Q: Which surface of the target, a NuiA-like nuclease inhibitor protein from Bacteroidota, does this nanobody cover?
The target sequence: MSIQSNLEQAANGLQMMSESDYPFTYVCTEAKVIDNDLVLKIAAKPQGTPIEQTTIEHLLRNMTDASSGSVSPQVANQFQNLAATLKSELSNLTVYRVGEVQVDVFILGLTKEGNVAGMRTKLIET
The starting nanobody: QVQLVESGGGLVQAGGSLRLSCVVSGSSLRGSRFGWYRQAPGKQRELVAAIIFGRYTNYVDSVKGRFTISKDNAKKTVYLQMNSLKPEDTADYFCNLDRLIRPGADVWGQGTQVTVSS

A: The site takes in the target's helical residues around H58 to S68, the loops around M16 to D21 and G69 to S72, neighbouring strands and the C-terminus. The starting nanobody has no reliable placement there. All structures and binding effects here come from computation, not measurement. Numbering runs sequentially along each chain, without an antibody scheme. The parent is the best design so far, and every mutation is in the nanobody.

Q: What does R102W do in CDR3?

A: It is predicted to weaken binding. A flexible cation becomes a bulky aromatic, but neither design docks convincingly, so contacts cannot explain the loss.

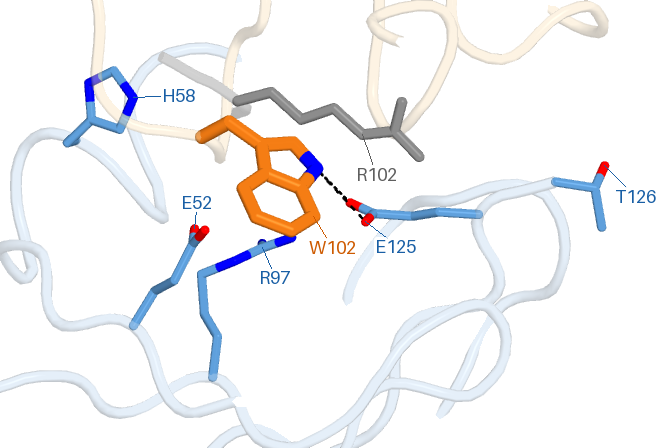
R102W near target residues E52, H58, R97 and E125, with the old side chain gray, the new one orange and the target's residues blue. Each close-up shows one of several predicted models, with close polar atoms joined by dashes; a bond that most other predictions lack is treated as absent in the text.

Q: And S28N+I101V, in CDR1 and CDR3?

A: The score is essentially unchanged. Both swaps are mild, one polar and one aliphatic, and the placement remains uncertain. The parent stays.

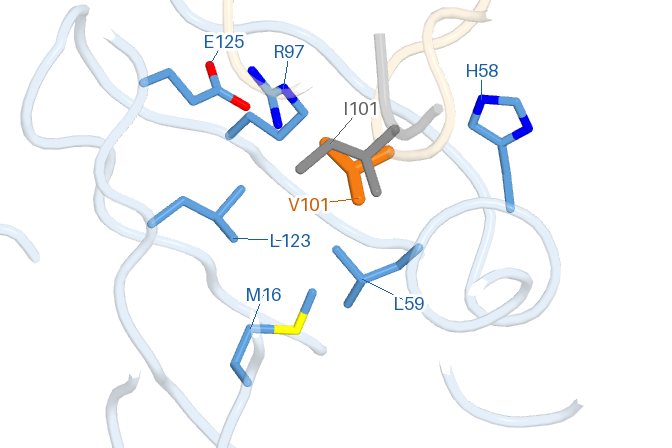
I101V with target residues M16, H58, L59 and L123.

Q: How does I52T+Y56N fare in CDR2?

A: This mutant is inferior by the score. Both side chains become smaller and more polar, though without a dependable pose the cause is unclear.

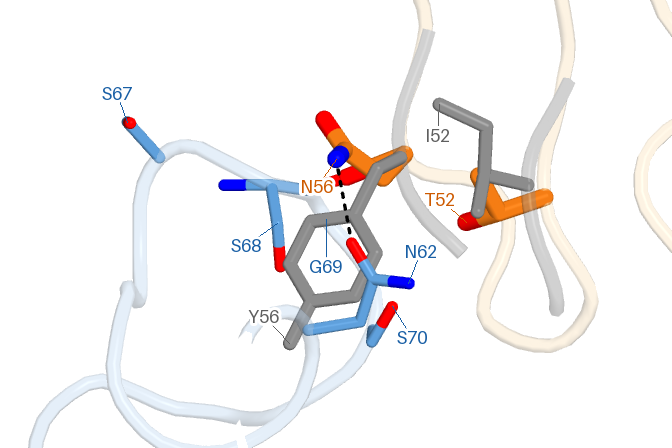
I52T+Y56N near target N62 and S67 to S70, with the old binder laid onto the new pose.

Q: What about R102H?

A: The modelled interface deteriorates, and docking is still unresolved. Histidine, like tryptophan, lacks arginine's reach and dependable positive charge, so one of those may matter here.

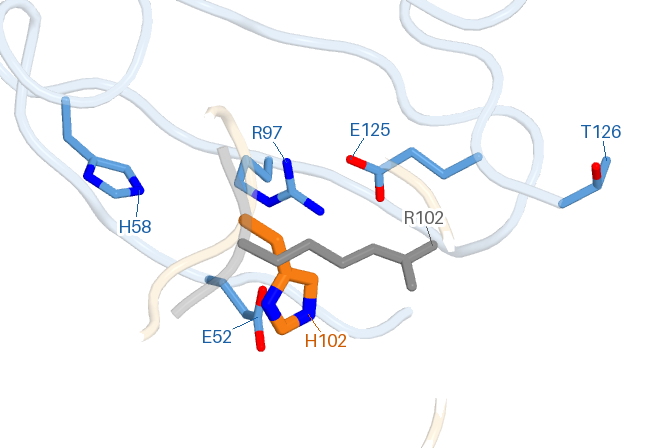
R102H with target residues E52, H58, R97 and E125.

Q: What happens with R30N in CDR1?

A: It is predicted to strengthen binding and becomes the parent. The nanobody now has a discernible pose, in which its N30 grazes target E19. So light a contact hardly explains the gain; perhaps the shorter, neutral side chain lets the loop settle.

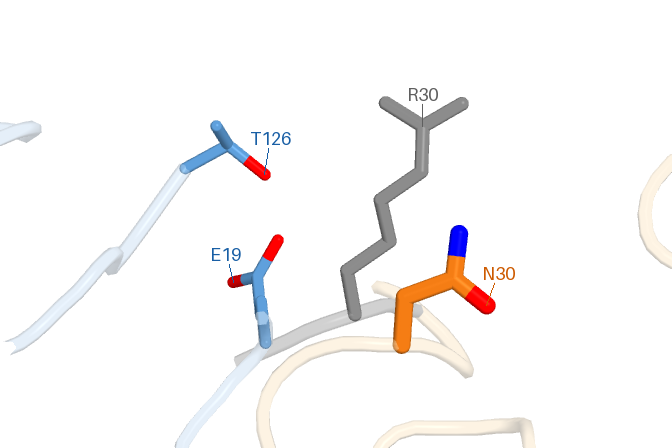
R30N with target residues E19 and T126.

Q: What comes of G31T+F53K, in CDR1 and CDR2?

A: The modelled interface deteriorates sharply. In the parent, G31 brushes target E19 and F53 rests against target M17 and S18; the mutant has no trustworthy pose. Lysine may be a poor substitute for a ring beside methionine, but the branched threonine could also be responsible.

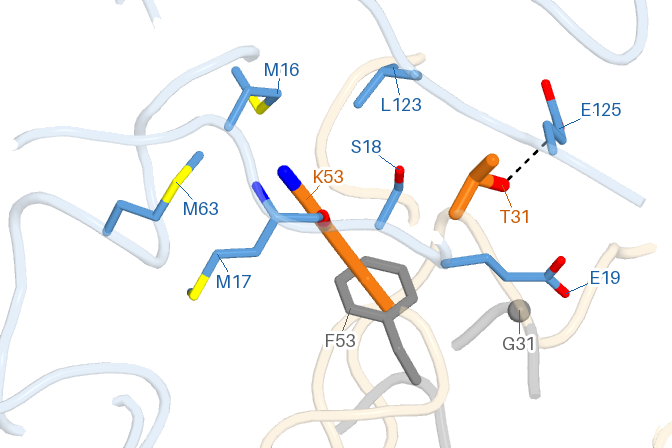
G31T+F53K with target residues M17, S18, E19 and E125.

Q: And D98W+L100W in CDR3?

A: Binding is predicted to weaken. The parent's D98 forms a salt bridge with target R61, while its L100 hydrogen-bonds to R61 through the backbone and leans on target N62. The tryptophans remove the charge and add bulk, which may be why the placement becomes uncertain again.

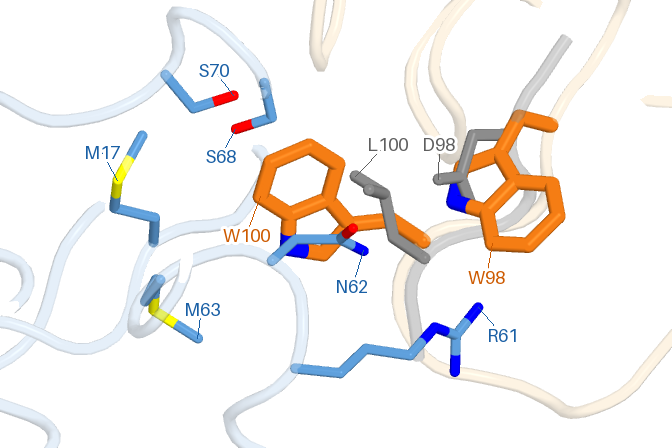
D98W+L100W with target residues R61, N62, M63 and S68.

Q: How does G54R+I101Y, in CDR2 and CDR3, compare?

A: It is superior by the score, and both mutations are kept. G54 has no stable contact, whereas R54 lies against target E19 and hydrogen-bonds to it through its own backbone. Y101 keeps isoleucine's contacts with target L59 and L123, reaches M16, and exchanges a backbone bond to H58 for a hydrogen bond to M17's backbone. Tyrosine seems suited to a hydrophobic patch with a polar edge, though either mutation could drive the gain. Elsewhere, the nanobody's F53 meets target E125, and its R102 gives up a salt bridge to E19 while gaining a backbone bond to H58.

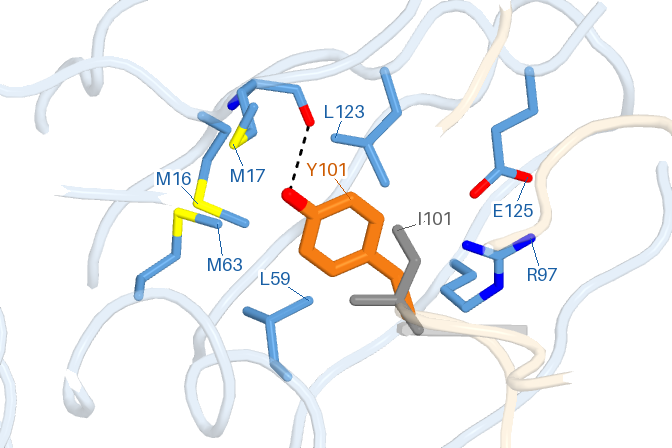
I101Y with target residues M16, M17, L59, M63 and L123.

Q: What is the effect of F53R+P103S, in CDR2 and CDR3?

A: The modelled interface deteriorates. R53 gains a salt bridge with target D21 and a hydrogen bond to the S18 backbone, but loses phenylalanine's contacts with M17 and E125. S103 only skims target E52, against which proline sits firmly. The new polar bonds apparently do not make up for the lost packing.

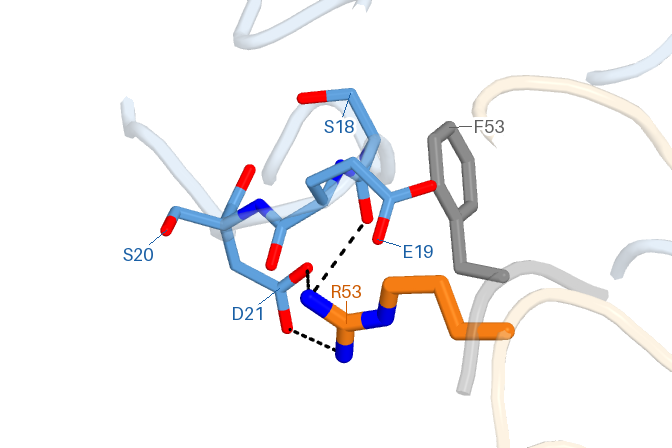
F53R near target S18, E19 and D21, with the old binder laid onto the new pose.

Q: What about G31N+R99H, in CDR1 and CDR3?

A: This pair is predicted to strengthen binding and is carried forward. G31 meets target T126 backbone to backbone; N31 also hydrogen-bonds to that backbone and adds contact with target E125. H99 lightly touches target R61, whereas R99 has no lasting partner. The nanobody's N30 now bonds to T126's backbone too, and its R102 no longer brings its charge close to target R97. Extra contact and less repulsion are both plausible reasons.

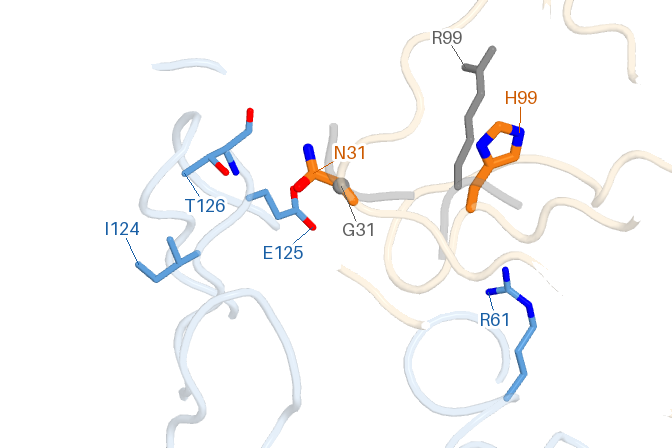
G31N+R99H with target residues R61, I124, E125 and T126.

Q: How does R54G+R55D do in CDR2?

A: It is far inferior by the score. The parent's R54 forms a salt bridge with target E19, and its R55 forms another with D21 while bonding to the S18 backbone. Neither replacement holds a contact, and the nanobody's Y56 lets go of target M17 and D21. This acidic loop probably favors positive charge and repels aspartate.

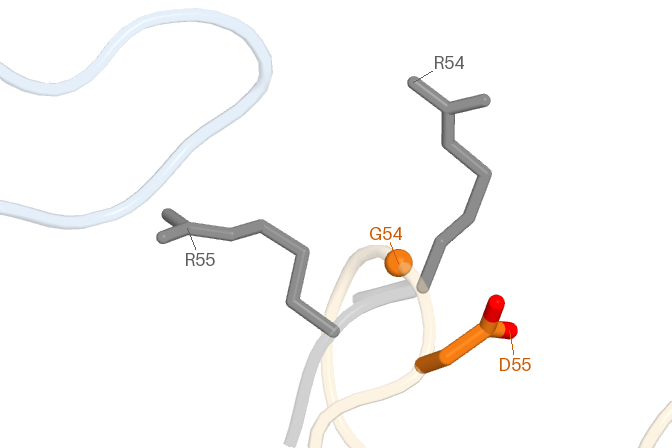
R54G+R55D, with the old binder laid onto the new pose and no target residue near enough to draw.

Q: And D98E+R102D in CDR3?

A: Predicted binding weakens greatly, and no credible pose remains. In the parent, D98 pairs with target R61 and hydrogen-bonds to N62, while R102 lies along target R97 and makes a backbone bond to H58. Glutamate may be too long for the first arrangement, and aspartate may clash in charge with nearby target acids. The two effects cannot be separated.

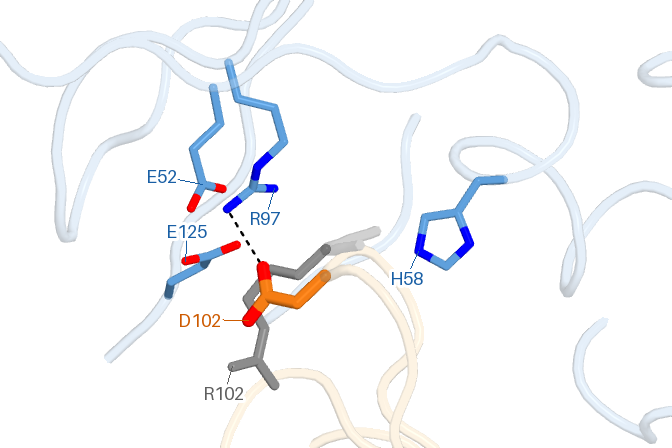
R102D with target residues E52, H58, R97 and E125.

Q: What does F53P+P103G do, in CDR2 and CDR3?

A: The modelled interface deteriorates severely, leaving the placement unresolved. The parent's F53 spans target M17, S18, E19 and E125, while its P103 only brushes E52, Q53 and H58. Losing the ring is a likely cost, but adding proline to one loop and removing it from another could also reshape both.

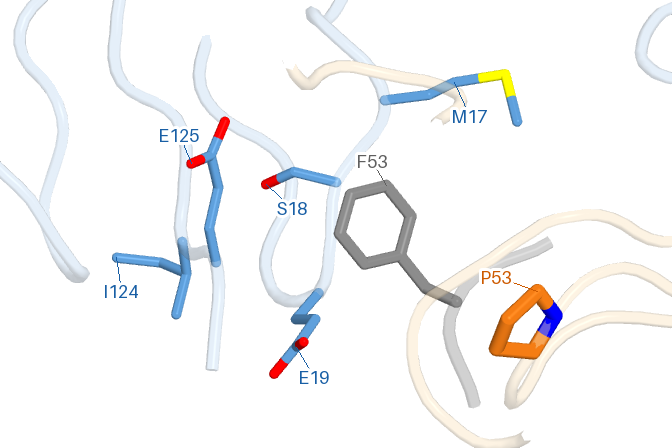
F53P with target residues M17, S18, E19 and E125.

Q: What happens with R33Y+R55K, in CDR1 and CDR2?

A: The mutant is inferior by the score. Y33 preserves arginine's hydrogen bond to the target S68 backbone and adds packing there. K55, though still positive, holds none of R55's contacts with target S18, E19 and D21, suggesting that arginine's broad hydrogen-bonding tip matters. Some packing appears elsewhere, but the nanobody's Y56 and D98 lose hydrogen bonds to target D21 and N62, respectively.

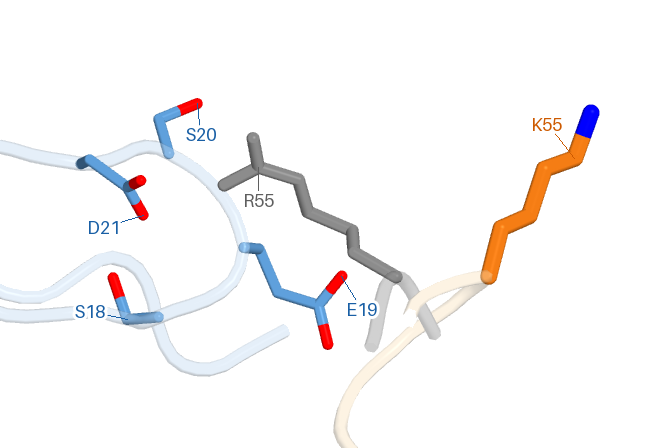
R55K with target residues S18, E19, S20 and D21.

Q: And I52A+G104N, in CDR2 and CDR3?

A: The modelled interface improves, making this the parent. A52 touches target S70 as isoleucine does, and N104 skims target R61, where glycine skims both R61 and H58. That explains little, but the surroundings shift. The nanobody's A50 meets target G69, its N31 bonds to E19 and the I124 backbone, N30 and N31 release their bonds to T126, and F53 leaves S18. The smaller alanine may allow a closer seating, although its effect is not isolated.

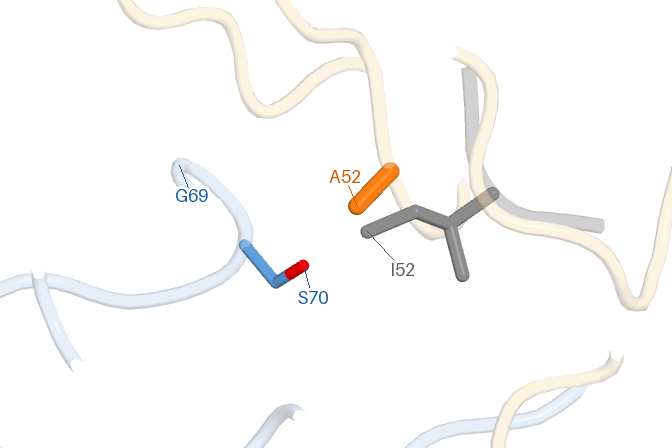
I52A with target residues G69 and S70.

Q: Which design is best overall?

A: The one carrying R30N+G31N+I52A+G54R+R99H+I101Y+G104N. It is far superior to the start by the score, with moderate confidence in its predicted interface.
Its sequence: QVQLVESGGGLVQAGGSLRLSCVVSGSSLNNSRFGWYRQAPGKQRELVAAIAFRRYTNYVDSVKGRFTISKDNAKKTVYLQMNSLKPEDTADYFCNLDHLYRPNADVWGQGTQVTVSS

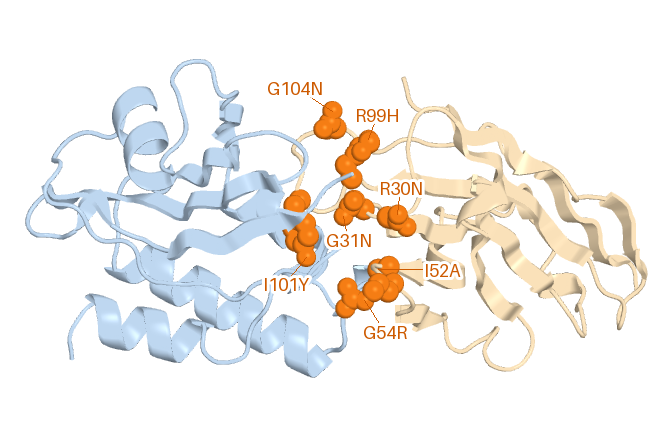
The whole final complex, with the target pale blue, the binder pale orange and side chains that differ from the start as orange spheres.

Q: What does this target want from a binder?

A: The predictions favor an aromatic centre with polar anchors around it. The nanobody's Y101 covers target M16, M17, L59, M63 and L123, and its F53 meets M17, M63 and S70. In CDR1, asparagines at 30 and 31 hydrogen-bond to target E19, and R33 bonds to the S68 backbone.

The target's acidic loop appears to prefer arginine in CDR2. In the final model, the nanobody's R54 holds D21 and the S18 backbone, as R55 does in earlier parents. Small residues at nanobody positions 50 and 52, together with Y56, fit against the target's G69 to V71 stretch. In CDR3, D98 and L100 engage target R61 and N62, R102 lies against R97 and E125, and P103 meets E52.

The predictions argue against replacing the nanobody's R102, F53, D98 or P103, putting tryptophan at 100, or putting aspartate or lysine at 55. Only R30N and the R102W and R102H mutations stand alone, so the other preferences are inferences from paired mutations and modelled contacts.